The target was a bacterial sugar O-acetyltransferase, an enzyme that transfers acetyl groups onto sugars. Its binding site spanned a face of β-strands and the adjoining loops.

Target sequence: MEINTKYHTQEELQVLFQRLTGRQAGEGFRLFPPFYTDFGKNITIGDHVFINSGCHFQDQGGIRIGDGALIGHNVVIATVNHDLDPANGRKNSYLPVKLGNHVWVGSNAVILPGVTVGEWAVIAAGAVVTRDVPPYTVVGGVPAKVIKTVEPERQ

Starting minibinder, 69 residues: SISIRRLDGGSEIRVEVDGETFDFVVDEEEAEILLEALREFFEEAIASGMSDEDIKRRLRLLKRLFERS

Backbone model:
Amino acid sequence: MEINTKYHTQEELQVLFQRLTGRQAGEGFRLFPPFYTDFGKNITIGDHVFINSGCHFQDQGGIRIGDGALIGHNVVIATVNHDLDPANGRKNSYLPVKLGNHVWVGSNAVILPGVTVGEWAVIAAGAVVTRDVPPYTVVGGVPAKVIKTVEPERQ
Amino acid sequence: SISIRRLDGGSEIRVEVDGETFDFVVDEEEAEILLEALREFFEEAIASGMSDEDIKRRLRLLKRLFERS
């Protein structure tokens, strides 16, 4: 991918990322290469998204990232599962990953197929997220478990 | 204008952003987790060009998450 071939300004990276995804990169988008994806066209991002270096987005099942998301170093987002049951063969299933607005994904985290992460959630560094994460929730560990939640503000 | 201070024994971490102060009262184990999270957060916030207001909003969330009643 051209994104990874040499130094680029952030303006150039926006153009290259738009070419990769076939969509506008969103206002205020910033990316630090290297960035890896299996296709690119199944990635949708909102405004003010930051993706740190070394991320791998396996996007066959679709990846949607909301406004203001912070994605740390070396984050893996997977959207392809393989059926391990020998009677079914090794068939692929494609399940989307959706990150809500203002999600913070810690470095070296892995998000598995079909996971939805609610807005303002925090995925601790190194976590392997196997299930949906509610909004305003911190998860961590392998497999990730709820560490803390924040009660919604009262009106 | 971001500063981080740790009291002796690790019982309090103070973060100051543009005149607003965020105090985290945590035990020693939580202090290590919080300091690492804060360092990573500020690296990414600066790299992303996040405004001081957005930094403060996320710090308020972190404070609520680490607050002891």

The site offered aromatic side chains (Phe50, Trp104, Trp120, Tyr136), aliphatic ones (Leu70, Val138, Val150) and polar ones (Asn52, Ser107, Lys148). The binder met it with two helices. All structures and binding outcomes here came from computation, and none from experiment. Each candidate was made by mutating the incumbent, the best design up to that point.

## Candidate 1: E44N + L65M

Glu44, in the binder's first helix, lay against target Phe50 and hydrogen-bonded to Trp104. Leu65, in its second, touched target Val138, Lys148 and Val150. Predicted affinity was higher, and both mutations were carried forward.

Asn44 stayed on target Phe50 but bonded to Asn52, while Met65 exchanged target Lys148 for Tyr136. Either the new hydrogen bond or methionine's flexible fit against an aromatic ring could have helped.

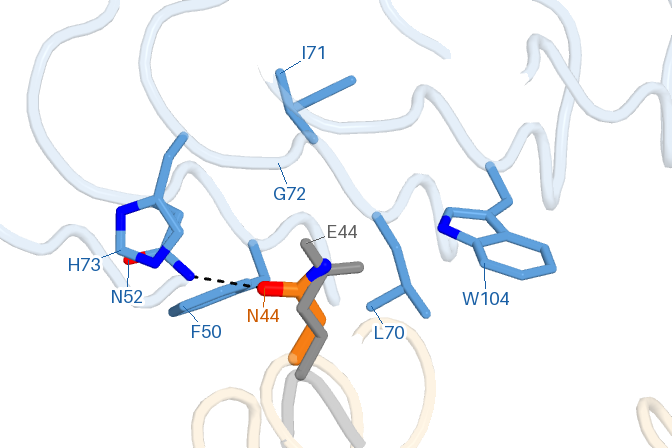
E44N, with the old side chain gray, the new one orange, and target residues including Phe50, Asn52 and Trp104 blue. Here and below, any dashes link polar atoms that lie close in one sampled model; a bond that most other predictions lack is treated as absent in the text.

## Candidate 2: M65L

This reversal removed the methionine lying against target Tyr136, Val138 and Val150. It lowered predicted affinity, so the incumbent stood.

Leu65 touched target Lys148 and made a backbone hydrogen bond with it, but missed Tyr136. Binder Glu30 and Phe66 both lost hold of that lysine. In this background, methionine apparently supported a better set of neighboring contacts.

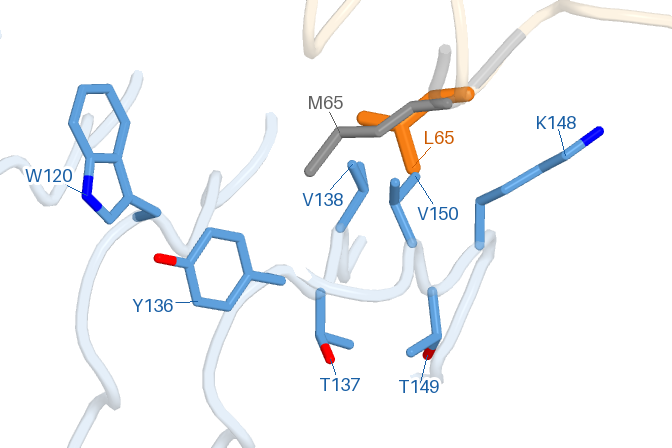
M65L beside target Tyr136, Val138, Lys148 and Val150.

## Candidate 3: E43A + M65Y

Binder Glu43, in the first helix, only grazed target His73, while Met65 rested on target Tyr136, Val138 and Val150. The pair gave lower predicted affinity and was dropped.

Ala43 made no lasting contact. Tyr65 kept methionine's partners and added target Lys148 and Thr149, so wider contact did not ensure improvement. The rigid ring may have fitted awkwardly, though E43A could also have been responsible.

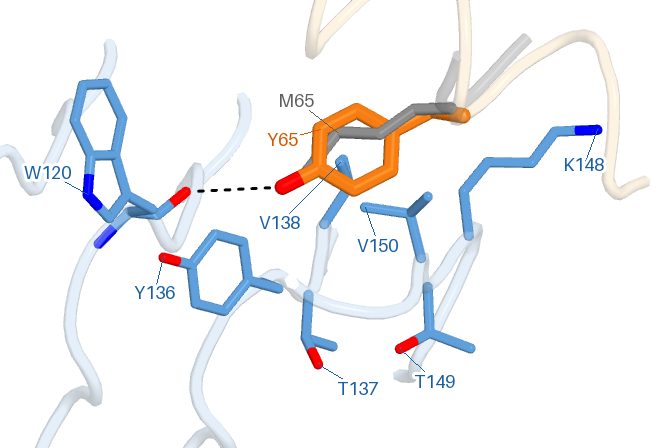
M65Y among target Tyr136, Val138, Lys148, Thr149 and Val150.

## Candidate 4: E30L + N44M + G49D + R58L

In the binder, Glu30 formed a salt bridge with target Lys148, Asn44 bonded to target Asn52, and loop residue Gly49 brushed target Arg30. Arg58, in the second helix, hydrogen-bonded to the target backbone at Gly68 and His102 and leaned on Leu70 and Trp120.

Predicted affinity was lower, leaving the incumbent in place. The binder could not be placed reliably. Trading several polar partners for hydrophobic side chains was a plausible cause.

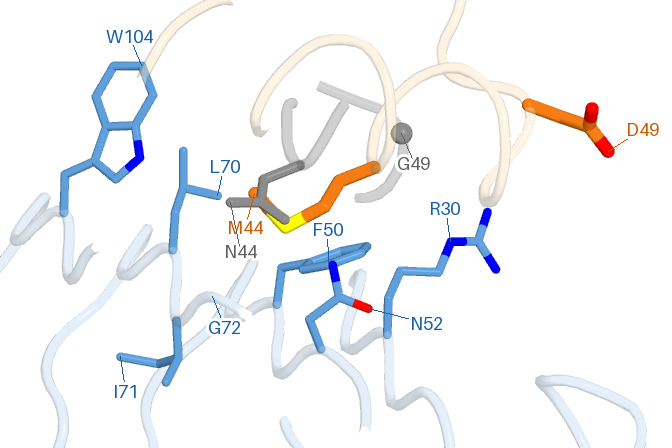
N44M + G49D near target Arg30, Phe50 and Asn52.

## Candidate 5: N44Y + A47Q + R68E

Binder Asn44 met target Phe50 and Asn52. Nearby Ala47 nestled against target Phe32 and Phe50, with a backbone hydrogen bond to Arg30. Binder Arg68, in a loop, sat near the like charge of target Lys148.

With far lower predicted affinity, the candidate was discarded. No dependable binding geometry emerged. Crowding around target Phe50 may have outweighed any relief of charge repulsion.

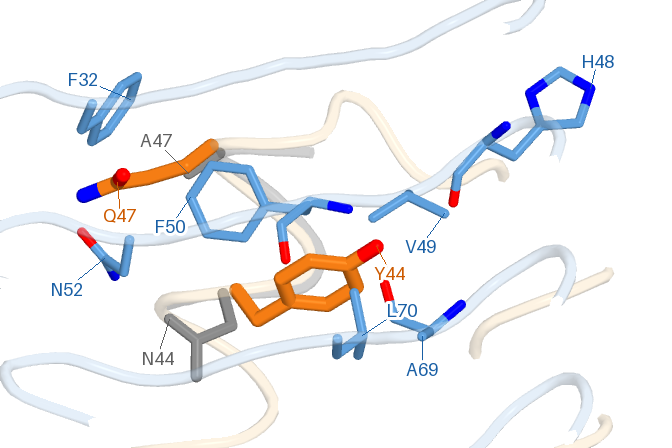
N44Y + A47Q laid onto the earlier design's pose, near target Phe32, Phe50 and Asn52.

## Candidate 6: E40S + L61F

Glu40, in the first helix, hydrogen-bonded to target Ser107, and Leu61, in the second, touched target Trp120, Tyr136 and Val150. Predicted affinity came out lower, and neither mutation was kept.

The binder's position was uncertain. Serine may have been too short to reach across, or phenylalanine too bulky beside the target's rings.

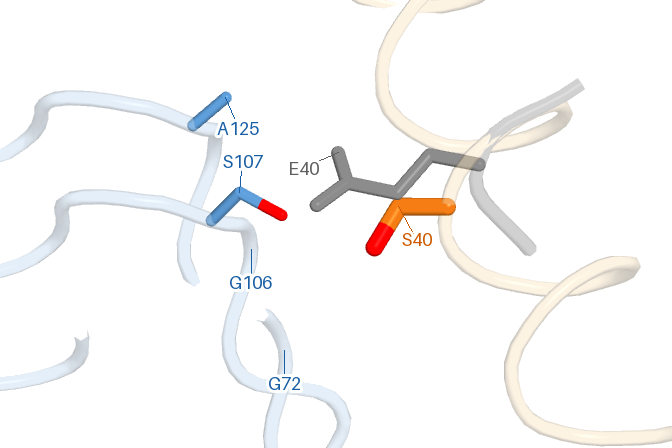
E40S near target Gly106, Ser107 and Ala125.

## Candidate 7: A37L

Ala37, in the first helix, touched target Trp104. Replacing it gave far higher predicted affinity and a new incumbent.

Leu37 reached both target Trp104 and Ala124, and binder Glu30, Glu40 and Met65 also gained packing contacts. Because this mutation came alone, the gain belonged to it. Leucine probably filled hydrophobic space that alanine's methyl group had left open.

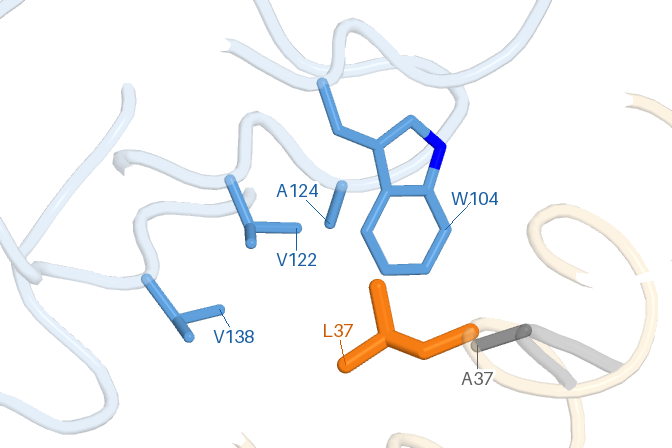
A37L beside target Trp104, Val122, Ala124 and Val138.

## Candidate 8: I33F + F41L + L59I

Along the first helix, Ile33 touched target Ile147, and Phe41 touched target Leu70 and Trp104. Leu59, in the second, had no regular target partner. Predicted affinity was higher, and all three mutations joined the incumbent.

Phe33 spread across target Ala124, Val138 and Ile147. Leu41 retained only target Trp104, and Ile59 stayed out of contact. The ring's broader hydrophobic coverage was a plausible benefit, but it was not tested alone.

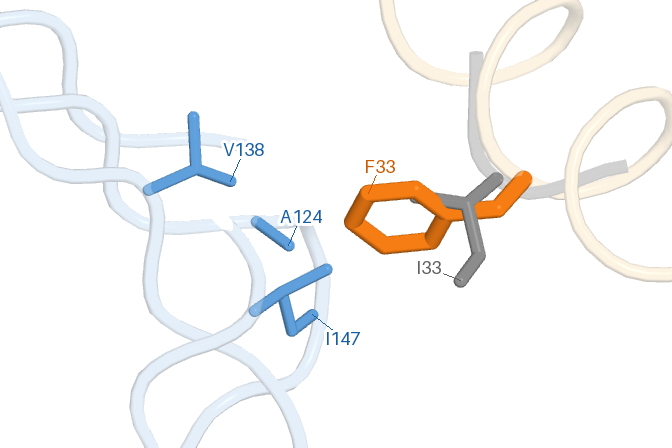
I33F beside target Ala124, Val138 and Ile147.

## Candidate 9: E40F + N44Y + R57L + R64D

Binder Glu40 and Asn44 hydrogen-bonded to target Ser107 and Asn52, respectively. In the second helix, Arg57 lay on target Trp120, while Arg64 touched target Val150 and Glu153 and bonded to the Glu151 backbone.

The set was rejected for far lower predicted affinity, and it yielded no trustworthy pose. The new rings may have crowded the interface, and Asp64 may have been repelled by the target's glutamates.

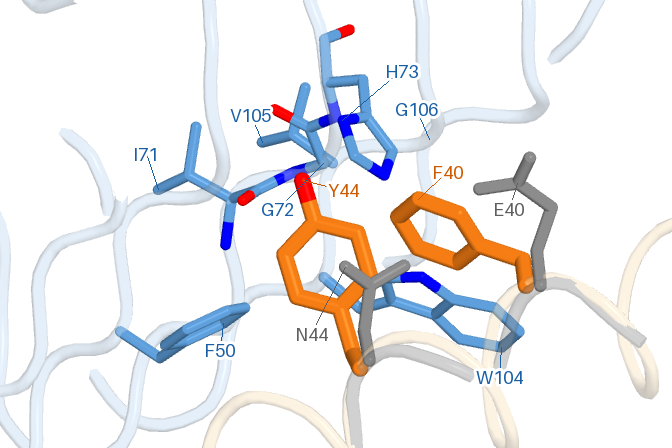
E40F + N44Y laid onto the earlier design's pose, near target Phe50, His73 and Trp104.

## Candidate 10: F24M + E30D + N44E + M65L

Phe24, in a binder strand, lacked steady target contact. Binder Glu30 paired with target Lys148, Asn44 met target Phe50 and Asn52, and Met65 covered the target patch around Tyr136 and Val150. Higher predicted affinity made this candidate the incumbent.

Met24 remained off the interface, Asp30 preserved the salt bridge, and Glu44 bonded to target Asn52 but left Phe50. Leu65 touched target Val138, Lys148, Thr149 and Val150. Binder Glu40 lost a bond to target Ser107 and settled against Trp104.

These contacts did not clearly explain the gain. M65L alone had been unfavorable earlier, so either the changed background suited it or its companions offset the cost.

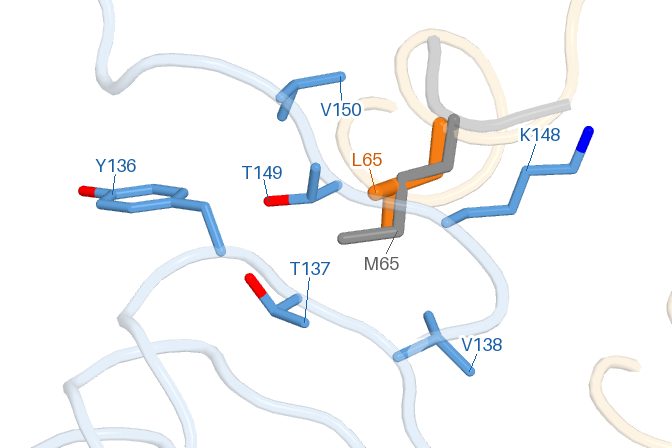
M65L among target Tyr136, Val138, Lys148, Thr149 and Val150.

## Candidate 11: I4V

Ile4, in the binder's first strand, had no lasting target contact. Predicted affinity was about the same, and the incumbent stayed. Val4 also made no such contact, which probably explained the indifference.

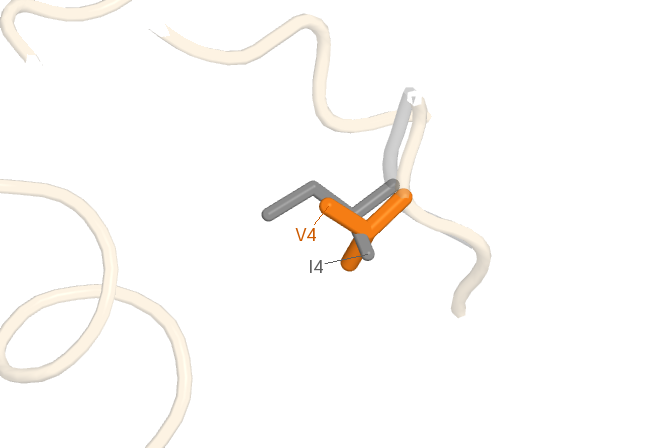
I4V, with no target residue close enough to draw.

## Candidate 12: S1G + E28A

Neither Ser1, in the binder's first strand, nor Glu28, in its first helix, steadily engaged the target. Predicted affinity was essentially unchanged, and the pair was not adopted. Both replacements stayed off the interface, where they presumably mattered little.

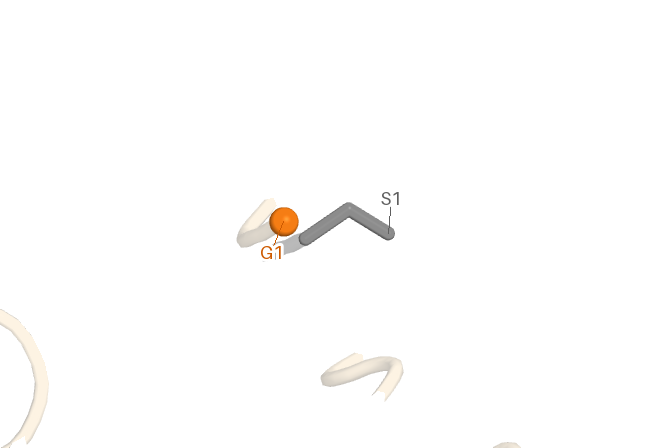
S1G, with no target residue near enough to show.

## Candidate 13: F33Y + R58A + L61A + F66Y

Binder Phe33 covered target Ala124, Val138 and Ile147, and Arg58 held the target backbone at Gly68 and His102. Farther along the second helix, Leu61 met target Trp120 and Tyr136, and Phe66 met target Lys148.

Predicted affinity was far lower than that of the incumbent, which remained. The modelled complex was too uncertain to read. The alanines probably removed packing and hydrogen bonds, while Tyr33 may have pushed a hydroxyl into a nonpolar patch.

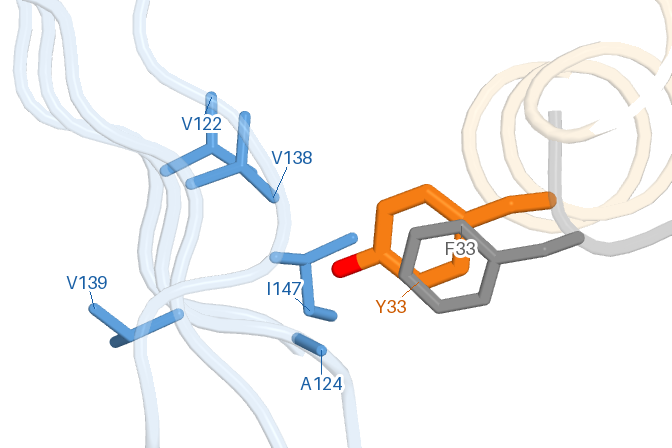
F33Y near target Ala124, Val138 and Ile147.

## Candidate 14: F33V + L37Y + F66W

Binder Phe33 occupied the patch around target Ile147, Leu37 touched target Trp104, and Phe66 touched target Lys148. These mutations gave far lower predicted affinity and were set aside.

Val33 lost steady contact, although Tyr37 reached target Trp104, Val122, Ala124 and Val138, and Trp66 added target Val138. The extra contacts may not have repaid the loss at position 33 or the cost of burying tyrosine's hydroxyl.

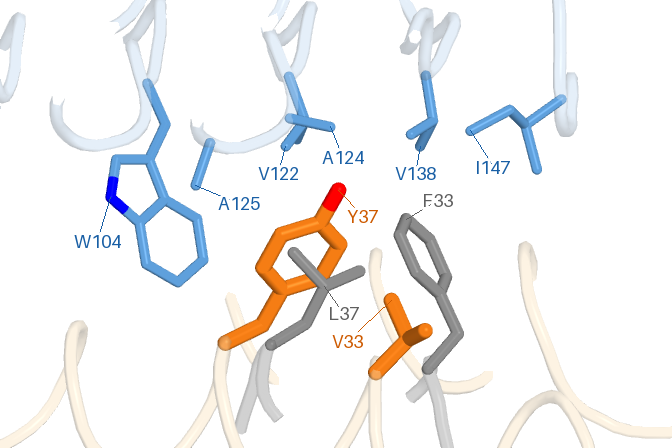
F33V + L37Y beside target Trp104, Val122, Ala124, Val138 and Ile147.

## Candidate 15: R5E + D54E

Binder Arg5, in the first strand, and Asp54, in the second helix, had no consistent target partners. Predicted affinity stayed about level, so neither mutation was retained. Glu5 made no steady contact, while the longer Glu54 hydrogen-bonded to target His102 without evident benefit.

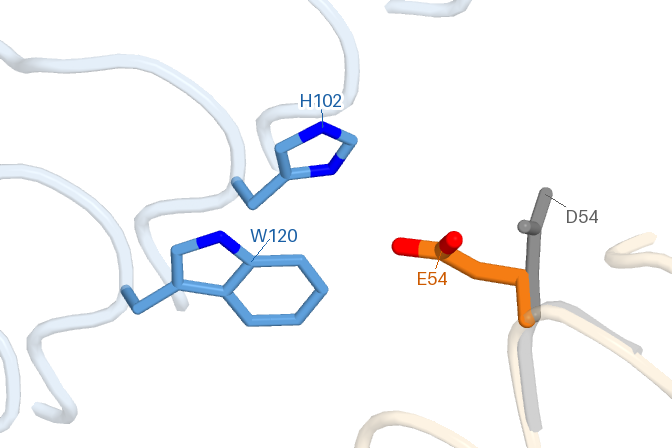
D54E near target His102 and Trp120.

## Candidate 16: L41I + R58I

Binder Leu41 rested on target Trp104. Arg58 bonded to the target backbone at Gly68 and His102 and lay against Leu70 and Trp120. The result was far lower predicted affinity, and the incumbent held.

Ile41 still touched target Trp104, but Ile58 lost the hydrogen bonds and only skimmed target Leu70 and Trp120. Binder Arg64 and Leu65 also lost contacts. Removing arginine's long, hydrogen-bonding side chain probably loosened the second helix, although L41I could have contributed.

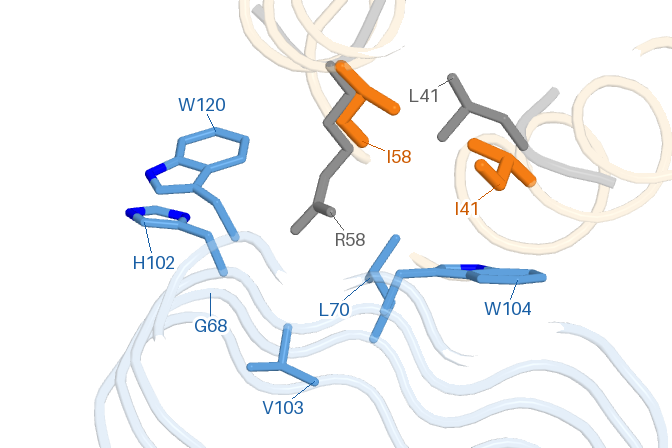
L41I + R58I among target Gly68, Leu70, His102, Trp104 and Trp120.

## Candidate 17: D54E

Binder Asp54, which lacked a steady target partner, was now mutated alone. Predicted affinity was much the same, and the incumbent was kept. Glu54 again bonded to target His102, and binder Arg64 gained contact with target Glu153. The new bond perhaps only replaced one to water.

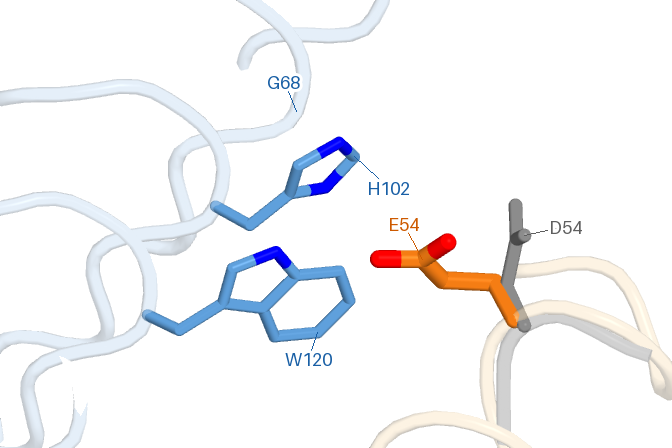
D54E beside target Gly68, His102 and Trp120.

## Candidate 18: F33D + E40P + L61P + F66Q

All four binder residues supplied packing: Phe33 around target Ile147, Glu40 on target Trp104, Leu61 on target Trp120 and Tyr136, and Phe66 on target Lys148. Far lower predicted affinity ruled the candidate out.

No credible placement was found. Proline cannot donate a backbone hydrogen bond and probably disrupted both helices, while aspartate was likely a poor match for a hydrophobic patch.

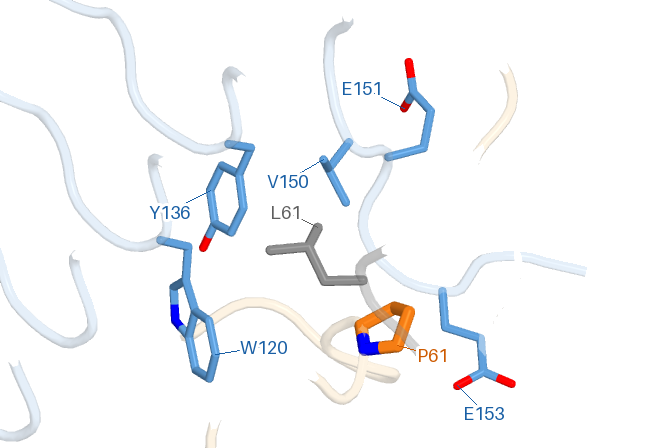
L61P near target Trp120, Tyr136 and Val150.

## The design and its interface

Candidate 10 was the best overall, with far higher predicted affinity than the start and a confidently modelled interface. Positions 44 and 65 had reverted, leaving F24M + E30D + I33F + A37L + F41L + L59I.

Final sequence: SISIRRLDGGSEIRVEVDGETFDMVVDEEDAEFLLELLRELFEEAIASGMSDEDIKRRIRLLKRLFERS

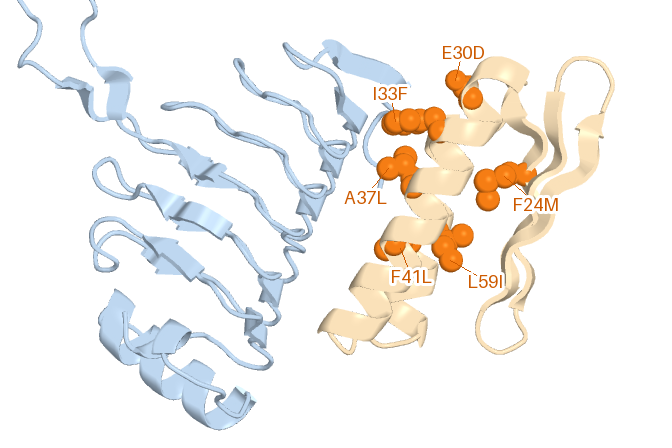
The whole final complex, with the target pale blue, the binder pale orange and side chains that differ from the start as orange spheres.

The predictions favored a hydrophobic stripe along the binder's first helix: Phe33 over target Ala124, Val138 and Ile147, Leu37 and Leu41 on target Trp104, and small Ala47 against target Phe32 and Phe50. Leu37 had the clearest individual support. Beside this stripe, the favored designs had an acid at binder position 30 for target Lys148, glutamate at 40, and a hydrogen-bonding side chain at 44 for target Asn52.

On the second helix, the predictions favored Arg58 and Arg64 bonding to the target backbone, Leu61 against target Trp120 and Tyr136, leucine or methionine at 65, and Phe66 on target Lys148. They disfavored combinations that removed Arg58, put small or polar residues at binder position 33, placed tyrosine at 37, 44 or 65, or introduced proline into the helices.